Designing a minibinder against a Mucilaginibacter ferredoxin-type protein

The target is a 2Fe-2S ferredoxin-type domain-containing protein from Mucilaginibacter: MHSERKIEFKAYDTDGDWRIVEASADARLSLMDILRSNGFDIKGVCGGLALCGTCIVKVISGTGELAPPNDDEAAMLEMLPDAGTGSRLACQLPLSLSMNEMVFGLQNYE

The starting design is a helical minibinder of 84 residues: STKRKFWRILLKIIKAIKDPEDLERFARLVRKFFKARKEAKTEEEAERTLKELEEEFKEVIEDPEDVKELIKIMRELFLEYLRR

Backbone model:
């Protein structure tokens, strides 16, 4: 038993390559922050305002472990051409223990 | 598609805004559009909102052609929503 709150999850980059990402749930970072720091092709142009959609991800496995989108995230997702079931904005997903063993996929937004 | 056009113009405008306070103002105006679209019942309400938004967008968007294009796209999205 550790006092550290570490998680591991899988993420597919936009080219289809996947990696296991390790992170601390205590870091007060978003999923976008950790994916970007691990070199994934995720842009986050608006800096986390839930406005740009360049941080869109698909939750391939583990969707039920996440809180539902708030109104701002949901409205933006509705407007994104490639968003569908399981789509979330990574900047709106704070790292948490519930993400352990989840699977995410980054999407090409062009 | 209209959604793809909307996404593209949003990205162009976001990249052009250099002042973080203006970017936050822009985000609030886009959210105002989303809310108004969900609440409006008539094309007249939609046009009133779009005229108000156009004046507000001019305060944060430097290129007037971007304002015109954004409002044109927003009108299309509004009308599509009202006709569902």
């Amino acid at each position: 038993m550790h006092s550290e709150r570490k998680i591991e999850f899988k993420a597919y980059d936009t080219d289809g390559d996947w990696r296991i990402v390790e992170a601390s749930a205590d870091a007060r970072l978003s999923l976008m922050d950790i994916l970007r720091s691990n070199g994934f092709d995720i842009k986050g142009v608006c800096g986390g305002l839930a406005l740009c959609g360049t941080c869109i991800v698909k939750v391939i496995s583990g969707t039920g472990e996440l809180a539902p989108p708030n109104d701002d995230e949901a409205a933006m997702l509705e407007m994104l051409p490639d968003a569908g079931t399981g789509s979330r904005l990574a900047c709106q997903l704070p790292l948490s223990l519930s993400m352990n063993e989840m699977v995410f996929g980054l999407q090409n937004y062009e | 598609s209209t959604k793809r056009k909307f996404w593209r113009i949003l990205l162009k405008i976001i990249k052009a805004i250099k002042d973080p306070e203006d970017l936050e103002r822009f985000a609030r105006l886009v959210r105002k559009f989303f809310k108004a679209r969900k609440e409006a019942k008539t094309e007249e309400e939609a046009e009133r909102t779009l005229k108000e938004l156009e004046e507000e967008f001019k305060e944060v968007i430097e290129d007037p052609e971007d304002v015109k294009e954004l409002i044109k796209i927003m009108r299309e999205l509004f009308l599509e929503y009202l006709r569902r």

The site has a loop patch, including target V45, C46, L49, L51 and C52, and a helical stretch carrying D72, A75, M76, E78 and M79, followed by loop residues L80, P81 and D82. The binder meets it mainly with helices 1 and 2. All structures and binding outcomes here are computed, and none is measured. Each mutant is made from the best design so far and compared with it, and substitutions always refer to the binder.

Would you expect I14K to loosen the binder's hold on the target?

Prediction: Yes, it loosens. I14, on helix 1, rests against target V45, C46, L51 and C52. With lysine there, the model finds no reliable binding arrangement. A charged side chain is probably costly to bury among these nonpolar groups, and I14 stays.

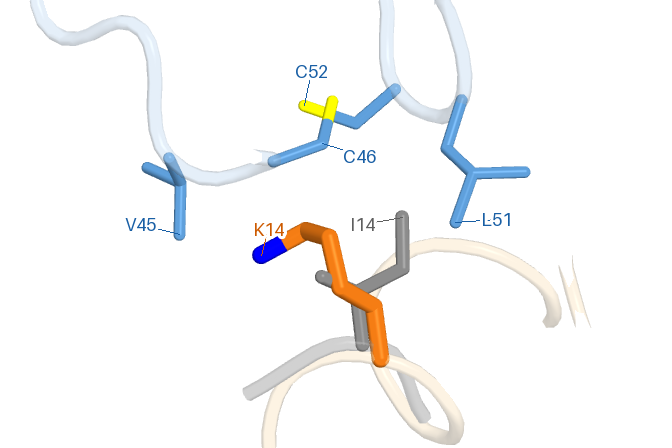
I14K beside target V45, C46, L51 and C52, with the old side chain gray, the new one orange and target residues blue. Each close-up shows one of several predicted models, with close polar atoms joined by dashes; only those that persist from model to model count as bonds in the text.

Does R37M leave the binder binding better or worse than the best design so far?

Prediction: Neither; binding looks about equal. R37, on helix 2, forms a salt bridge with target E78. Methionine gives this up and lies against target M79, while binder K38 takes over the pairing with E78. That handover may explain the even result. The substitution is not kept.

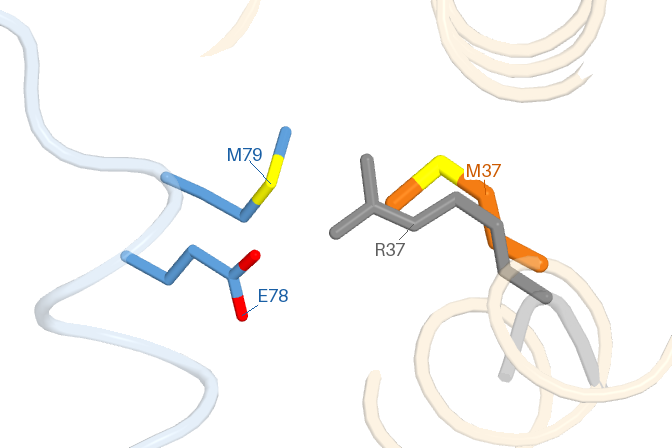
R37M beside target E78 and M79.

Which better describes L10M+I14W+Y81F: a stronger binder or a weaker one?

Prediction: A weaker one. Beforehand, L10 on helix 1 touches target M76, I14 sits on the loop patch, and Y81 on helix 4 has no lasting contact. The mutant cannot be placed on the target with confidence. Tryptophan may be too bulky for position 14, but the three effects cannot be separated, and the mutant is dropped.

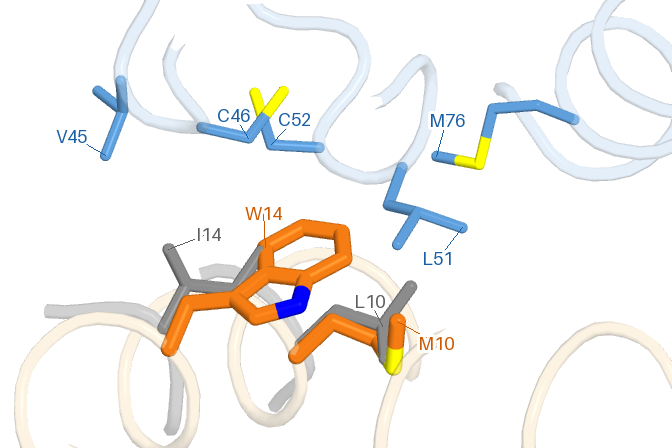
I14W and L10M with target V45, C46, L51, C52 and M76.

What is the net effect on binding of F34A?

Prediction: A net gain. F34, on helix 2, lies against target A75, M76 and M79. Alanine keeps A75 and M79, while binder F33 now reaches M79 and K3 reaches target L80 and P81. Helix 1 also gives up some contacts, including that of L10 with target M76. Removing the ring may let the two helical surfaces settle together more comfortably. F34A is carried forward.

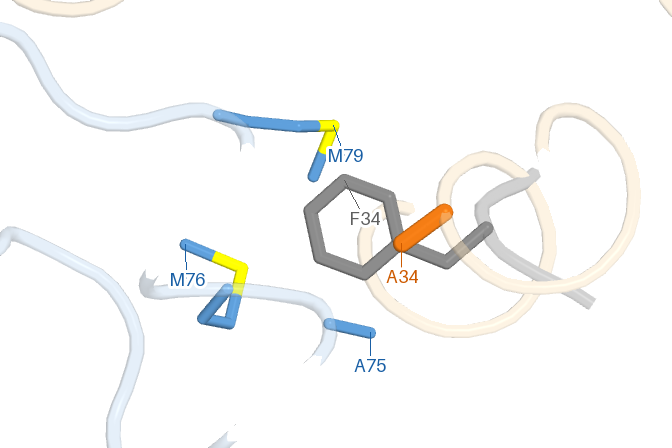
F34A beside target A75, M76 and M79.

Is binding worse or better with R4V+F6V+I14L?

Prediction: Far worse. All three positions are on helix 1, where R4 touches target P81 and pairs with D82, F6 touches M79, and I14 meets the loop patch. No dependable complex emerges for the mutant. Losing a charge, removing a ring and reshaping residue 14 could each contribute, and none is kept.

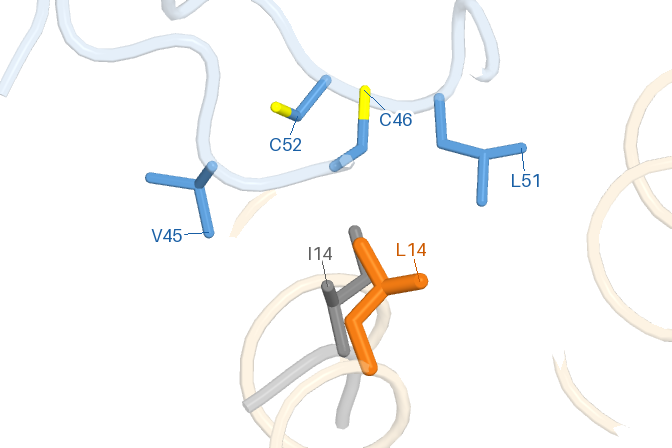
I14L beside target V45, C46, L51 and C52.

Can you tell whether K3M+L11F+I14Y+R31H improves or worsens binding?

Prediction: It worsens it. On helix 1, M3 keeps target M79 but loses lysine's hydrogen bond to the E78 backbone and its contacts with L80 and P81. F11 keeps target V45 but loses T54, and Y14 trades C52 for a hydrogen bond to the G47 backbone. On helix 2, H31 adds target M76 but lacks arginine's salt bridge with D72. Binder R4 also loses its pairing with target D82. The lost polar links plausibly outweigh the gains, and the set is discarded.

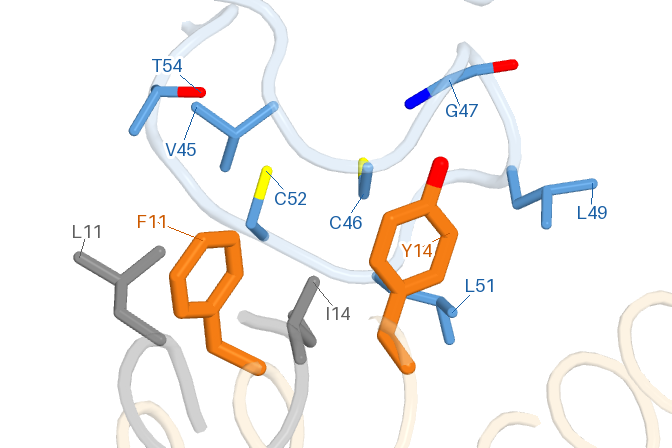
I14Y and L11F with target V45, C46, G47, L49, L51, C52 and T54.

Would you expect F6W+E24D+V30W+R37F to loosen the binder's hold?

Prediction: Yes, it loosens. W6 and F37 touch target M79, as their predecessors do, and residue 24 only grazes target L49 either way. W30, on helix 2, adds M79 to valine's contacts with target L51 and M76, but binder A34 loses A75 and M79. The larger rings may prop helix 2 away from the target, though no single substitution can be blamed. None is kept.

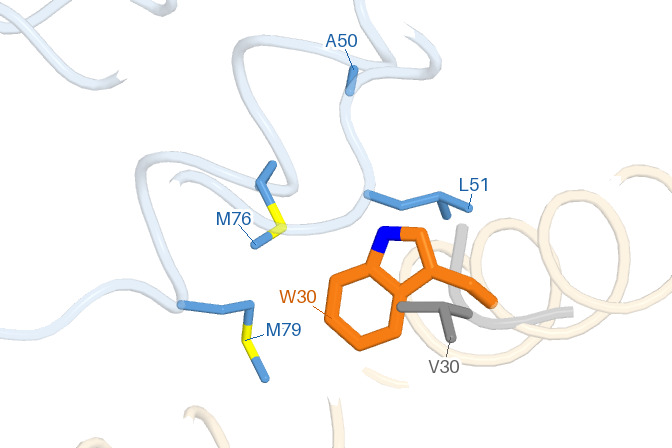
V30W beside target A50, L51, M76 and M79.

Does D19S leave binding better or worse than in the best design so far?

Prediction: Neither; it looks about equal. Position 19 lies in a binder loop, and neither aspartate nor serine makes a consistent contact with the target. The charge here seems to matter little, and D19 stays.

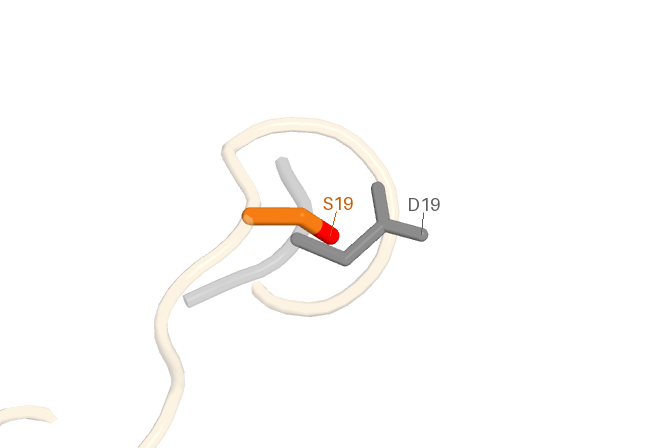
D19S, with no target residue near enough to be drawn.

Is K3I+F26Y+A27G+Y81N a stronger binder or a weaker one?

Prediction: A much weaker one. I3 retains only target P81, losing M79, L80 and the hydrogen bond to the E78 backbone. On helix 2, F26 and A27 both rest on target L51, which Y26 and G27 merely brush, and G27 loses L49. N81 gives up a faint contact with target E78. Grip seems to slip on both parts of the site, and glycine may also destabilize the helix. The mutant is dropped.

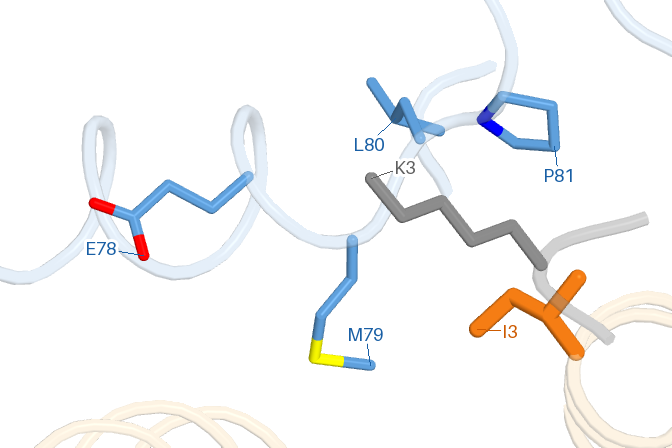
K3I beside target E78, M79, L80 and P81.

What is the net effect on binding of W7Q?

Prediction: A net gain. W7, on helix 1, donates a hydrogen bond to the backbone of target C52 and touches P81, Y109 and E110. Glutamine keeps the bond and the P81 contact while releasing the other two. Binder L11 regains target C52, although A27 loses L51. A slimmer, flexible donor may reach that backbone with less crowding than a rigid ring. W7Q is carried forward.

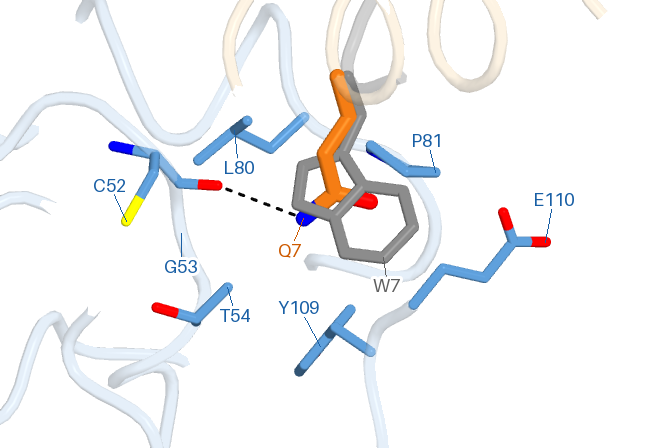
W7Q with target C52, G53, T54, L80, P81, Y109 and E110.

Is binding worse or better with K3F?

Prediction: Far worse. K3, near the start of helix 1, hydrogen-bonds to the backbone of target E78 and lies along M79, L80 and P81. With phenylalanine, the binder has no trustworthy placement. Lysine probably suits the end of this target helix because its positive tip can meet an exposed backbone carbonyl. Phenylalanine cannot donate that bond, nor can the methionine and isoleucine tried earlier. K3 stays.

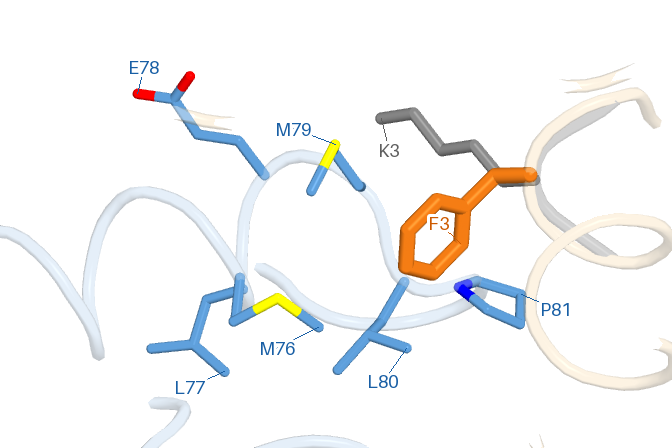
K3F, overlaid on the earlier design's pose, with target M76, L77, E78, M79, L80 and P81.

Can you tell whether F6M+L10N+I14D+E24L improves or worsens binding?

Prediction: It worsens it greatly. M6 has only a glancing contact with target M79, where phenylalanine sits firmly. D14 keeps target C46 but loses V45, L51 and C52. N10 gains a hydrogen bond to the target L51 backbone and L24 settles on L49, yet these evidently do not compensate. Charge at position 14 is a likely culprit, echoing I14K, though it is not isolated here. The set is discarded.

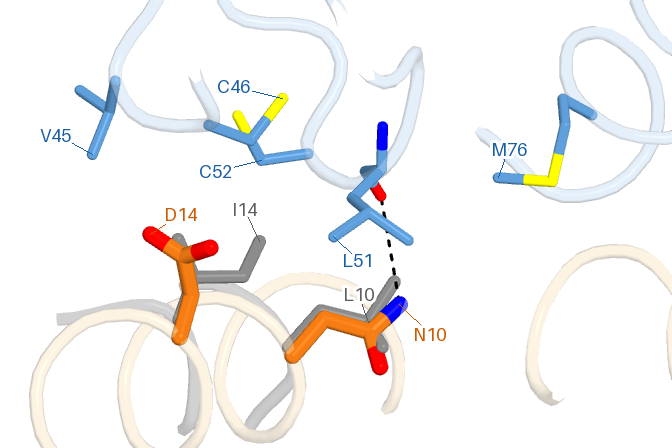
I14D and L10N with target V45, C46, L51, C52 and M76.

Would you expect V30F to loosen the binder's hold?

Prediction: Yes, it loosens. V30 touches target L51 and M76, spanning the two parts of the site, and phenylalanine additionally reaches M79. However, binder Q7 loses its hydrogen bond to target C52, L11 loses C52, and A34 loses M79. As with tryptophan here, a large ring seems to gain contact at the expense of other residues. V30 stays.

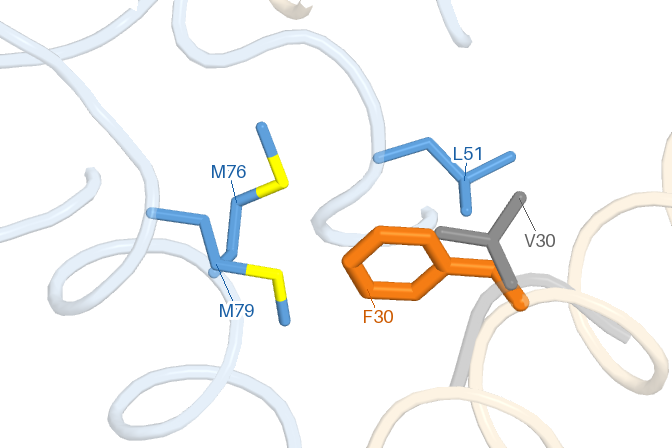
V30F beside target L51, M76 and M79.

Does F33Y leave binding better or worse than in the best design so far?

Prediction: Neither; it looks about equal. Both rings lie against target M79 from helix 2. Target E78 changes salt-bridge partners, from binder K38 to K3 and R37. The added hydroxyl appears to be tolerated without helping, and it is not kept.

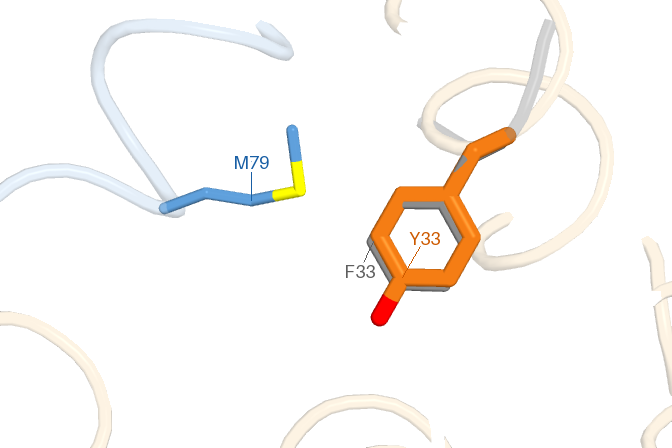
F33Y beside target M79.

Is F33L a stronger binder or a weaker one?

Prediction: Neither; it binds about equally. Leucine loses the ring's contact with target M79. Elsewhere, binder L10 gains target L51, R31 gains M76 and K35 pairs with D72, while L11 loses C52. The ring at position 33 therefore looks dispensable, perhaps because other residues also cover M79. With nothing gained overall, F33 stays.

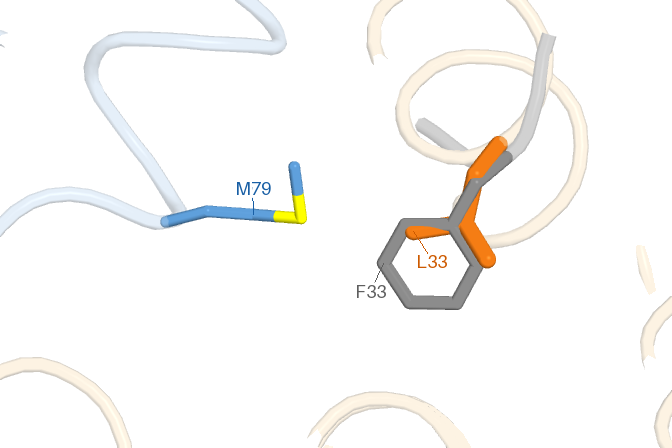
F33L beside target M79.

What is the net effect on binding of E24R+R31L+K38R?

Prediction: A net gain. All three sit on helix 2, and residue 24 still only skims target L49. L31 gives up arginine's hydrogen bond to the L49 backbone, keeps target D72 and adds M76, while binder K35 forms a salt bridge with D72. R38 preserves lysine's pairing with target E78, lies against A75 and E78, and hydrogen-bonds to the D71 backbone. Nonpolar packing flanked by positive charges plausibly suits this acidic helix. The credit cannot be divided, and all three are carried forward.

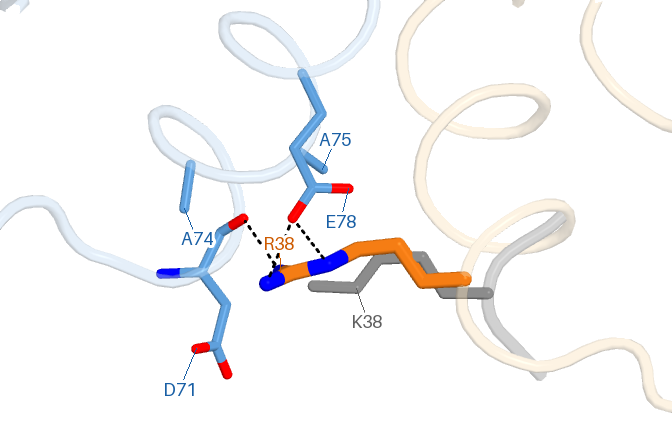
K38R with target D71, A74, A75 and E78.

Is binding worse or better with K15E+R37H+A40V+L77M?

Prediction: Better. E15, on helix 1, loses lysine's marginal contact with target V45. H37 touches target M79 as arginine does, and loop position 40 has no stable contact before or after. On helix 4, M77 reaches target M79, which leucine at this stage does not. Binder K35 now also lies against target D72, while R38 loses its bond to D71. Fuller packing around M79 may help, but these small changes do not clearly explain the gain. All four are carried forward.

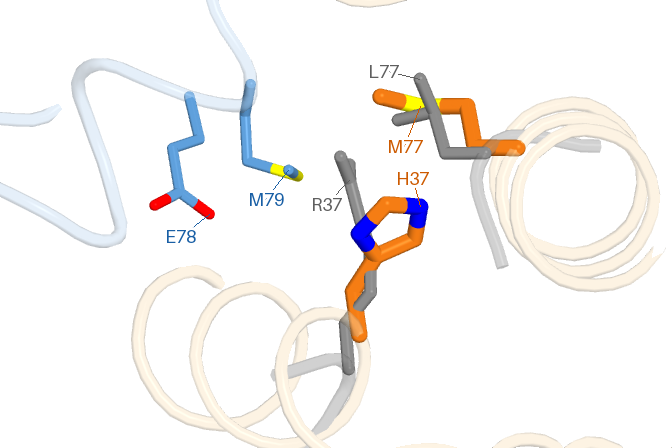
R37H and L77M with target E78 and M79.

This mutant is the best design overall, with a confidently modelled interface and far better predicted binding than the start. It carries W7Q+K15E+E24R+R31L+F34A+R37H+K38R+A40V+L77M.

Its sequence is: STKRKFQRILLKIIEAIKDPEDLRRFARLVLKFAKAHREVKTEEEAERTLKELEEEFKEVIEDPEDVKELIKIMREMFLEYLRR

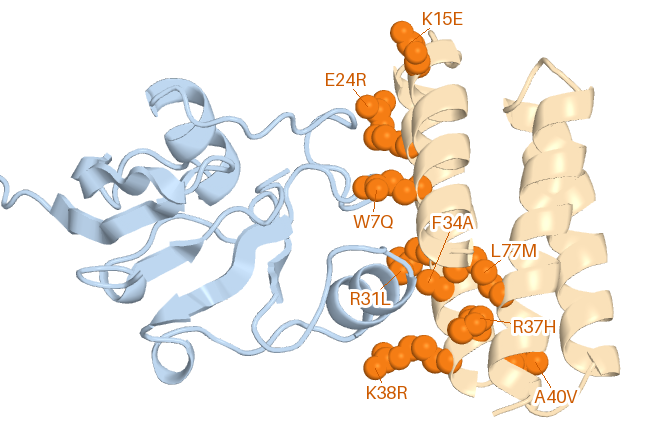
The whole final complex, with the target pale blue, the binder pale orange and side chains that differ from the start as orange spheres.

For this target, the predictions favor a closely fitting nonpolar surface edged with polar links. Binder I14, together with L10, L23, F26 and A27, covers the loop patch around target L49, L51 and C52. Compact side chains suit positions 30 and 34, with valine between target L51 and M76 and alanine against A75 and M79. Binder F6, F33, H37 and M77 also surround target M79, although positions 33 and 37 tolerate some variation.

Among the polar links, the predictions favor lysine at position 3 for the target E78 backbone and glutamine at position 7 for the C52 backbone. Binder R4, K35 and R38 pair with target D82, D72 and E78 respectively, though their separate contributions are untested. The changes to avoid are charge at position 14, large rings at positions 30 and 34, and nonpolar replacements for K3.